Antibody variants against a PemK/MazF family toxin

The surface this antibody Fv covers is mostly loop, bordered by helices and short stretches of strand. Proline and leucine form a nonpolar patch, with an arginine to one side and a pair of glutamates to the other. The target is a PemK/MazF family toxin from a type II toxin-antitoxin system of Alphaproteobacteria. All structures and binding effects described here are computed, not measured in a laboratory.

Target sequence: MPTFKAGDIVRVPFPYTDRNTRQHRPALVVSDGAIGDNGDLLWVLMITSAENKRWAGDVSIPLHEEAGLPVASVIRPVKVATIEVLHADRLGQVTPAILENVRREIRTVLKK

Starting design: VH: QITLKESGPTLVKPTQTLTLTCTFSGFSLPISDIGVSWIRQPPGKALEWLASILRKDKKFYNPSLKSRLTVTKDTSKNQVVLTMTNMDPVDTATYYCARHDAGYLAYWGQGTLVTVSS VL: DIQMTQSPSSLSTSVGDRVTITCRASQDIDRFLAWYQQKPGKAPKLLIYDASVLQSGVASRFSGSGSGTDFTFTISSLQPEDVATYFCQQLRSKPWTFGQGTKLEIK

The predicted pose of the binder on its target:
């Protein structure tokens, strides 16, 4: 069984509203590895192309190739999801500096 | 403390091949796990990115210079090597190596001036 | 290629003054921008990344702002040790390109 840690970039299945369409999307693991009673869940933030409209709190991934991404991308802290470990495929990772920047944005959201 | 040092010839004749070495010290990770870039600065001009070499030996070159550049890692010596062929006086510059952090050029070597003249 | 136009090319001001330097990108680079300080005879030092985020160990008097094509670097209160050349770099697309720099002096 694969193991993941905070800072890992994963590809997860992400259904569209149209049930006949399925797509995998990149996401950043922000939980301290697997969580839940059976250690089978991850908290992730969605990653999207930098070509899309930027939202407040988005965090840039400037060297996308080193993070295992095909295009320039942003992490979107307000788009959190819980996913199953078994459905995640490892793509790469971000550095501790990017992860700390993301954690800062999460703390901002939670302090209200 | 991470330190980087560029080494190589300071004077090169036109048409010769330049070989520069960036030597890393004071860090716990092997250079195979880090990204490195080469950047030059002609006297009085802007910095120019030349090449990068990343984890898993992935390489990128400035398209305007791609046919003249080769970047490699020698992990046994903690070194990154840049080779630039067919040197010309316009290539006179200070050459820097830099280690990536989060994709940014966070740690720079001291630089070495390379003069190309007859 | 994305050109970075930096202004002013030089600036002379007094200790304690507010300093503002701008960079303009020839096309939208989102927030994929860094600011560097280069003191005479020394290597560049990263100050700001992602347009506005201070690098660890950098004084809080330094700041950056902007997105898209227009970016600003600010020193809120100039100190003697801030005499240097400052330049921006875009990291949106390769080749990565730099502004030509702003030479900052104290009069």
């Amino acid at each position: 069984m694969p193991t993941f840690k905070a800072g890992d970039i994963v590809r997860v299945p992400f259904p569209y509203t149209d049930r006949n369409t399925r797509q995998h999307r990149p996401a950043l693991v922000v939980s301290d590895g697997a969580i839940g009673d059976n250690g089978d869940l991850l908290w992730v933030l969605m990653i999207t192309s930098a070509e899309n409209k930027r939202w407040a709190g988005d965090v840039s991934i400037p060297l996308h190739e080193e993070a295992g991404l095909p295009v320039a991308s942003v992490i979107r802290p307000v788009k959190v999801a819980t996913i199953e470990v078994l459905h995640a495929d490892r793509l790469g990772q971000v550095t501790p500096a990017i992860l700390e920047n993301v954690r800062r944005e999460i703390r901002t959201v939670l302090k209200k | 403390q991470i330190t980087l040092k560029e080494s190589g010839p300071t004077l090169v004749k036109p048409t010769q091949t330049l070989t520069l070495t960036c030597t890393f010290s004071g860090f716990s990770l092997p250079i195979s796990d880090i990204g490195v870039s080469w950047i030059r600065q002609p006297p009085g001009k802007a910095l120019e990115w030349l090449a990068s070499i990343l984890r898993k030996d992935k390489k990128f070159y400035n398209p305007s210079l791609k046919s003249r550049l080769t970047v490699t890692k020698d992990t046994s010596k903690n070194q990154v090597v840049l080779t630039m062929t067919n040197m010309d006086p316009v290539d006179t510059a200070t050459y820097y190596c830099a280690r990536h952090d989060a994709g940014y050029l966070a740690y720079w070597g001291q630089g070495t001036l390379v003069t190309v003249s007859s | 290629d994305i050109q970075m136009t930096q202004s002013p090319s030089s600036l002379s001001t007094s200790v304690g003054d507010r300093v503002t330097i701008t960079c303009r990108a020839s096309q939208d680079i989102d927030r994929f921008l860094a600011w560097y300080q280069q003191k005479p005879g020394k290597a560049p030092k990263l100050l700001i990344y992602d347009a506005s985020v201070l690098q660890s160990g950098v004084a809080s008097r330094f700041s950056g702002s902007g997105s898209g094509t227009d970016f600003t670097f600010t020193i809120s209160s100039l100190q003697p040790e801030d005499v240097a050349t400052y330049f921006c770099q875009q990291l949106r697309s390769k080749p990565w390109t730099f502004g030509q720099g702003t030479k900052l002096e104290i009069k």

Residues are numbered sequentially along each chain. Every mutant is built on, and compared with, the best design so far, called the incumbent.

(1) Q: What does light-chain Asp30Ser, in CDR-L1, do? A: It gives a better predicted binder, which becomes the incumbent. The aspartate's packing and salt bridge with target Arg54 give way to a hydrogen bond from serine. A small, neutral partner apparently suffices here.

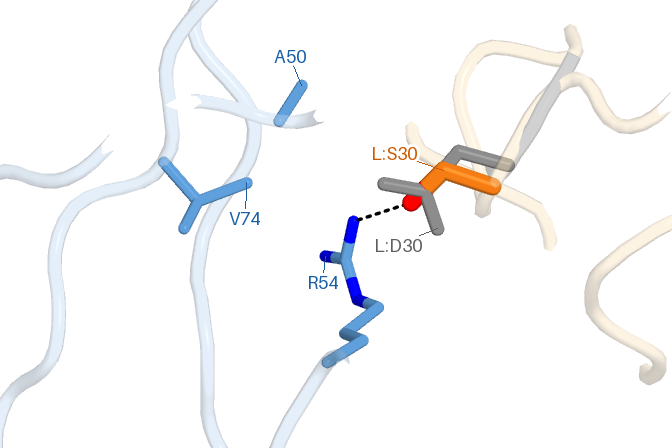
Light-chain Asp30Ser near target Ala50, Arg54 and Val74, with the old side chain gray, the new one orange and target residues blue. Dashes in these pictures mark polar contacts in a single prediction; the text counts only contacts that most of the models share.

(2) Q: How does light-chain Phe32Trp, in the same loop, fare? A: The mutant is a far poorer predicted binder. Phenylalanine rests against target Ala50, Ser60, Ile61, Pro62 and Ala72, whereas with tryptophan the antibody cannot be placed reliably. The larger ring may not fit.

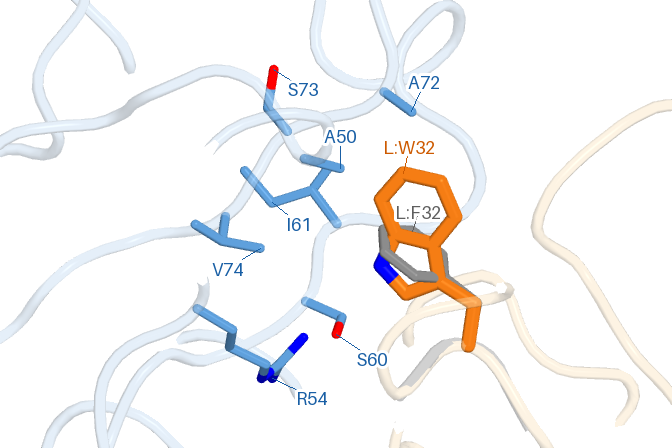
Light-chain Phe32Trp, laid onto the earlier pose, near target Ala50, Ser60, Ile61 and Ala72.

(3) Q: What follows from heavy-chain Arg55Leu in CDR-H2 with Asp101Ser in CDR-H3? A: A poorer predicted binder results. Leucine lies against target Glu66 but cannot make arginine's hydrogen bond to its backbone. Asp101 grazes target Thr95 and Ala97, serine only Ala97, and heavy-chain Lys58 leaves target Glu65. Either change could be responsible.

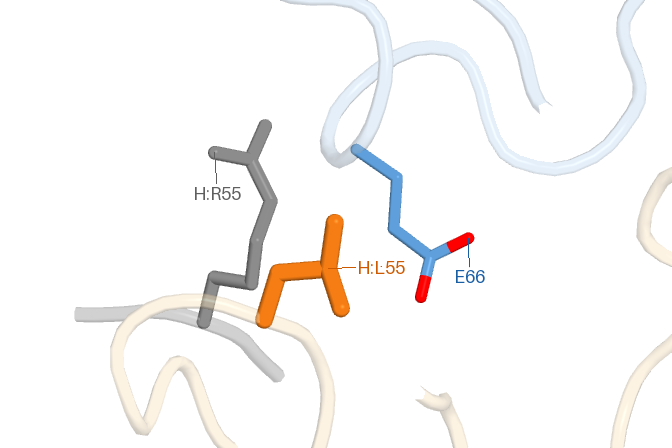
Heavy-chain Arg55Leu beside target Glu66.

(4) Q: And heavy-chain His100Leu with Ala102Val, both in CDR-H3? A: This is a far poorer predicted binder. His100 touches target Leu63 and Ala102 touches target Ile98, but the mutant has no dependable pose. Adding hydrophobic character beside nonpolar residues is evidently not enough.

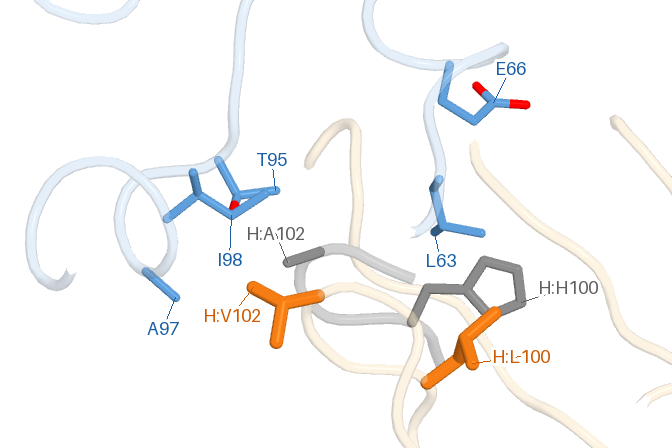
Heavy-chain His100Leu and Ala102Val near target Leu63, Glu66 and Ile98.

(5) Q: What happens with light-chain Arg31Asp, in CDR-L1? A: The antibody becomes a far poorer predicted binder. Arg31 lies against target Arg54 despite their like charges, so an acid looks attractive, yet no convincing complex emerges. Perhaps a large side chain matters more here than complementary charge.

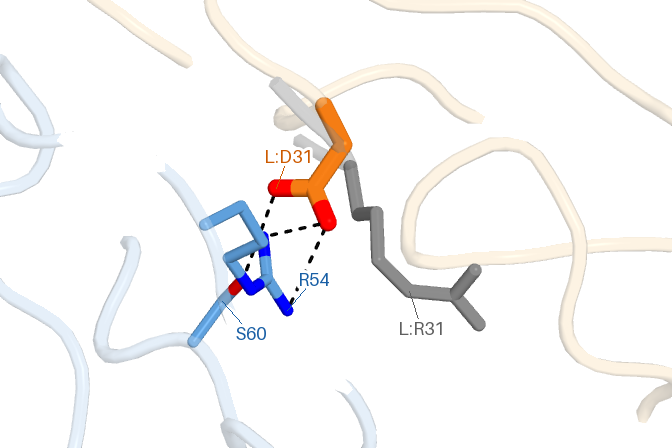
Light-chain Arg31Asp with target Arg54 and Ser60.

(6) Q: What about Tyr49Ile, in the light-chain framework? A: It yields a better predicted binder and is carried forward. Both side chains merely brush target Asn101. Elsewhere, heavy-chain Leu54 gains contact with target Glu65, and light-chain Phe32 loses target Ile61. These shifts do not clearly explain the gain.

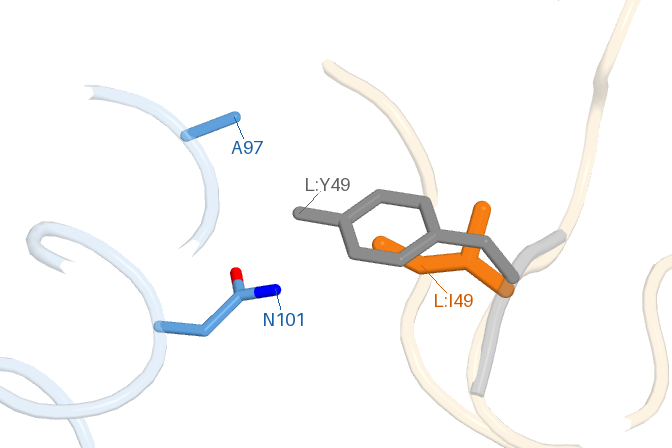
Light-chain Tyr49Ile near target Ala97 and Asn101.

(7) Q: How do heavy-chain Asp33Asn, in CDR-H1, and Ala102Val fare together? A: They make a far poorer predicted binder. Neither residue at 33 contacts the target steadily. Valine keeps target Ile98 and adds packing against Val94 and Thr95, while its backbone hydrogen bond moves from target Thr95 to Glu66. Heavy-chain His100 loses its own bond to Glu66, and light-chain Val53 reaches target Asn101.

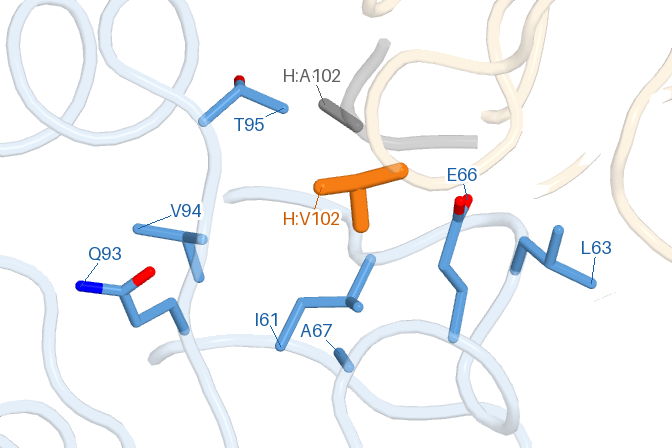
Heavy-chain Ala102Val, with the old binder laid onto the new pose, near target Glu66, Val94 and Thr95.

(8) Q: What does heavy-chain Ala102Val do alone? A: It gives a poorer predicted binder. The backbone bond again moves to target Glu66, and packing shifts from target Ile98 to Val94 and Thr95. Heavy-chain Asp101 gains a hydrogen bond to that threonine. The branched side chain may reseat the loop unfavorably. The larger loss in mutant 7 suggests that Asp33Asn carries its own cost, though no direct contact explains it.

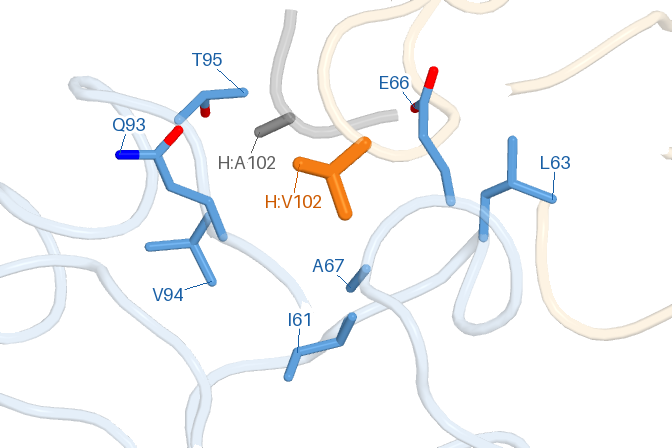
Heavy-chain Ala102Val among target Leu63, Glu66, Val94 and Thr95.

(9) Q: Where does light-chain Leu91Val, in CDR-L3, lead? A: To a poorer predicted binder. Both residues lean on target Pro62, so the contacts leave the result unexplained. The shorter valine may fill the space less well.

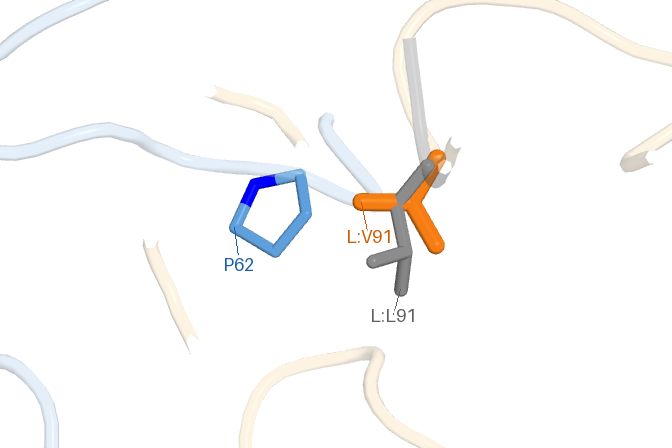
Light-chain Leu91Val beside target Pro62.

(10) Q: What is the effect of light-chain Asp50Gly, in CDR-L2? A: The mutant is a far poorer predicted binder. Aspartate forms a salt bridge with target Arg54 and a hydrogen bond to target Ser60. Glycine has no side chain for either, and the antibody's placement becomes uncertain.

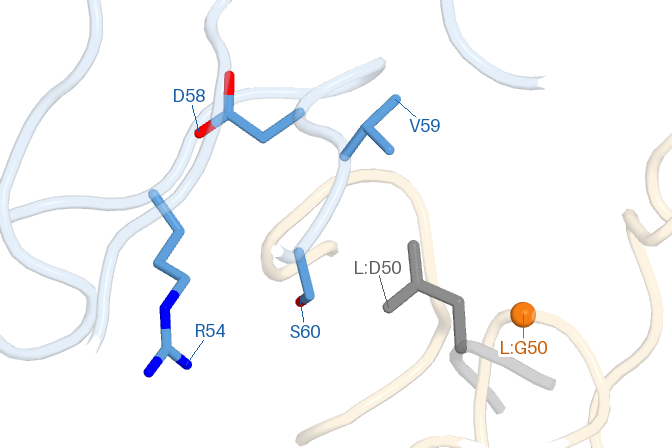
Light-chain Asp50Gly near target Arg54, Asp58, Val59 and Ser60.

(11) Q: And light-chain Asp50Leu? A: This too is a far poorer predicted binder, with no trustworthy pose. Leucine offers bulk but no polar group for target Arg54 or Ser60. Taken with glycine, it suggests that this position depends on aspartate's polar bonds.

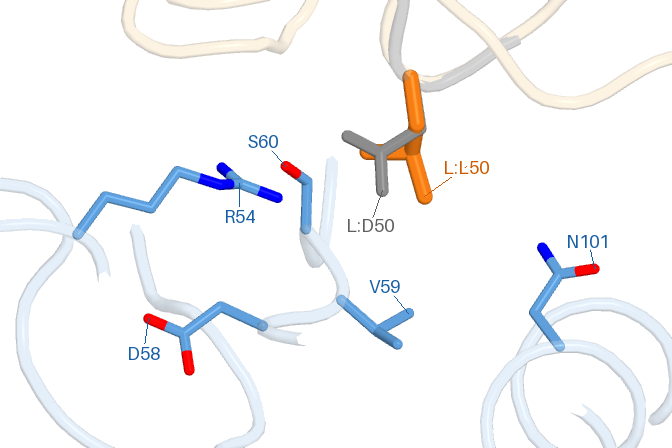
Light-chain Asp50Leu, laid onto the earlier pose, near target Arg54, Ser60 and Asn101.

(12) Q: What comes of heavy-chain Phe60Thr, in CDR-H2, with Ala102Ser? A: The pair makes a far poorer predicted binder. Target Glu65 loses its packing with heavy-chain Phe60 and Lys58, and its salt bridge with light-chain Lys94. Threonine finds no steady partner. Serine keeps target Ile98 and adds contacts with His64 and Thr95, while light-chain Phe32, Val53 and Arg92 gain target Val74, Asn101 and Ala50, respectively. The losses around Glu65 plausibly outweigh these gains, though neither change is tested alone.

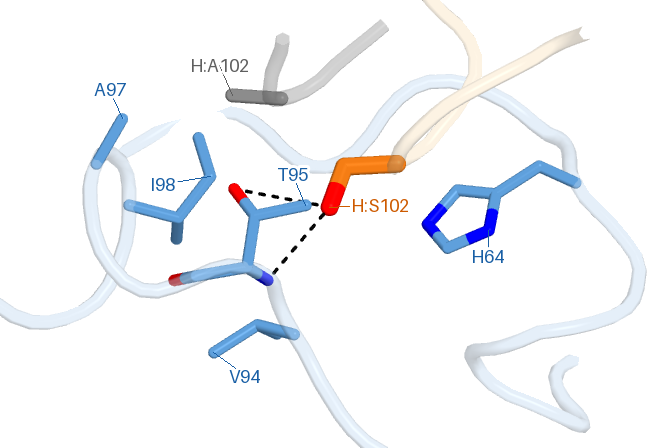
Heavy-chain Ala102Ser with target His64, Thr95 and Ile98.

(13) Q: Suppose heavy-chain Ala102Val is paired with light-chain Phe32Asp? A: The result is a far poorer predicted binder. In the incumbent, Ala102 meets target Thr95 and Ile98, and Phe32 covers target Ala50, Ser60 and Pro62. The mutant's contacts cannot be assigned reliably. Valine is costly alone, and replacing a ring with a charge probably adds to that.

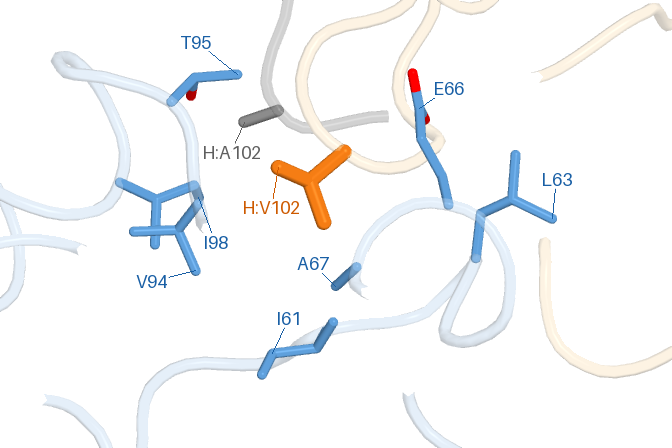
Heavy-chain Ala102Val near target Glu66, Val94, Thr95 and Ile98.

(14) Q: How about light-chain Ser30Met with Phe32Ser? A: Together they give a far poorer predicted binder. The changes remove the hydroxyl beside target Arg54 and the ring over target Ala50, Ser60 and Pro62, and no clear pose is found. Their effects cannot be separated, but every mutant lacking Phe32 fares badly.

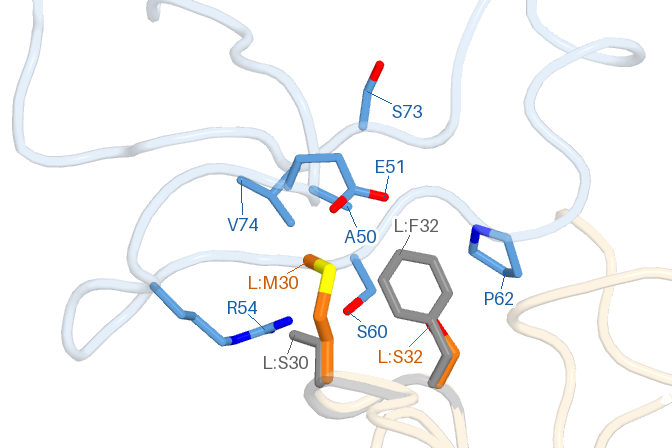
Light-chain Ser30Met and Phe32Ser, laid onto the earlier pose, near target Ala50, Arg54, Ser60 and Pro62.

(15) Q: What do heavy-chain Lys58His, in CDR-H2, and light-chain Arg31Trp do together? A: They produce a better predicted binder, the new incumbent. Tryptophan removes the like-charge pairing and spreads across target Arg54, Asp58, Val59, Ser60 and Val74. Histidine keeps target Glu65 and adds Glu66. Heavy-chain Arg55 gains packing, a salt bridge and a backbone hydrogen bond with Glu66, while heavy-chain Gly35 and His100 lose their bonds to it and Leu54 leaves target Glu65. Tryptophan's broad coverage is a plausible cause, but the credit belongs to the pair.

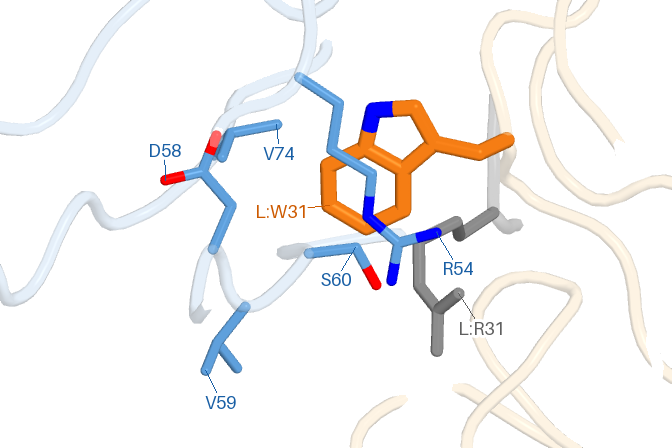
Light-chain Arg31Trp with target Arg54, Asp58, Val59, Ser60 and Val74.

(16) Q: What follows from light-chain Ser30Asp with Leu91Tyr? A: A far poorer predicted binder emerges. In the incumbent, Ser30 now bonds to the backbone of target Ala50, and Leu91 rests on target Pro62. The mutant cannot be positioned with confidence. Since the starting design accommodates Asp30, crowding by tyrosine is a reasonable suspect.

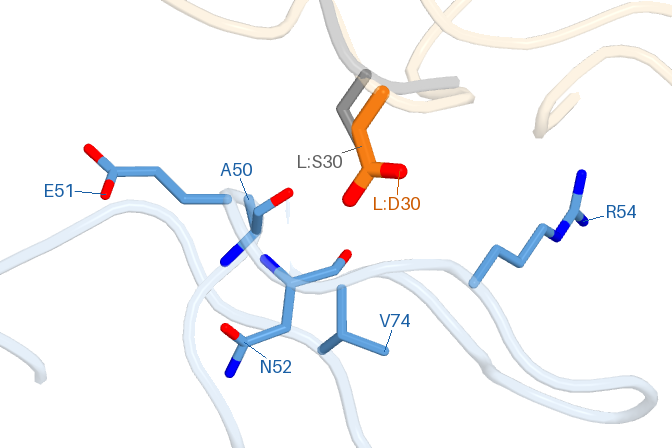
Light-chain Ser30Asp, laid onto the earlier pose, near target Ala50, Glu51 and Arg54.

(17) Q: And light-chain Ser30Arg with Leu91Pro? A: This mutant is also a far poorer predicted binder. The same partners of target Ala50 and Pro62 are replaced, and the modelled complex is unreliable. Arginine may be too long, or proline may distort CDR-L3.

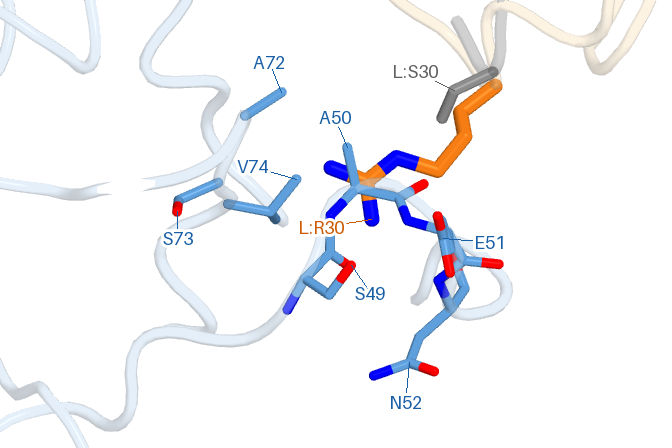
Light-chain Ser30Arg, laid onto the earlier pose, near target Ala50, Glu51 and Val74.

The best design overall is mutant 15, which carries light-chain Asp30Ser, Arg31Trp and Tyr49Ile with heavy-chain Lys58His. It is a far better predicted binder than the start, and its interface is modelled with confidence.

Final design: VH: QITLKESGPTLVKPTQTLTLTCTFSGFSLPISDIGVSWIRQPPGKALEWLASILRKDHKFYNPSLKSRLTVTKDTSKNQVVLTMTNMDPVDTATYYCARHDAGYLAYWGQGTLVTVSS VL: DIQMTQSPSSLSTSVGDRVTITCRASQDISWFLAWYQQKPGKAPKLLIIDASVLQSGVASRFSGSGSGTDFTFTISSLQPEDVATYFCQQLRSKPWTFGQGTKLEIK

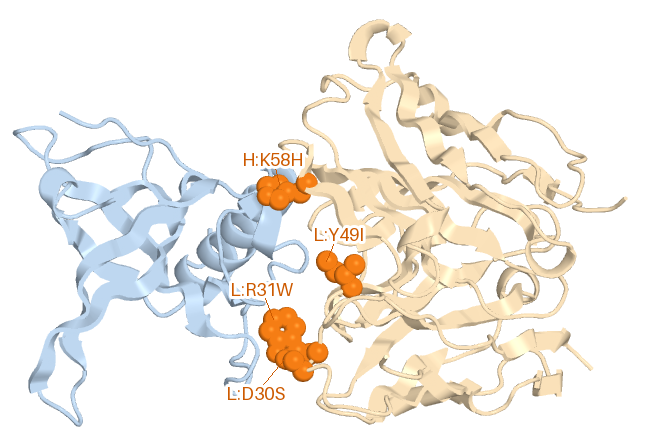
The final complex, with the target pale blue, the binder pale orange and side chains that differ from the start as orange spheres.

What does this target want from a binder? Over target Pro62 and Leu63, the predictions favor closely fitted rings and nonpolar side chains: light-chain Phe32, Leu91 and Trp96, and heavy-chain Leu54, His100 and Tyr104. Along the target loop from Ala50 to Ser60, they favor a light chain with a small polar residue at 30, aspartate at 50 and, at least alongside heavy-chain His58, a broad aromatic at 31. Isoleucine is preferred to tyrosine at light-chain 49, for unclear reasons.

Around target Glu65 and Glu66, the predictions favor packing from heavy-chain His58 and Phe60, with positive charges from heavy-chain Arg55 and light-chain Lys94. They argue against replacing light-chain Phe32, Asp50 or Leu91, putting an acid at light-chain 31, or enlarging heavy-chain Ala102, even when the larger residue picks up new contacts.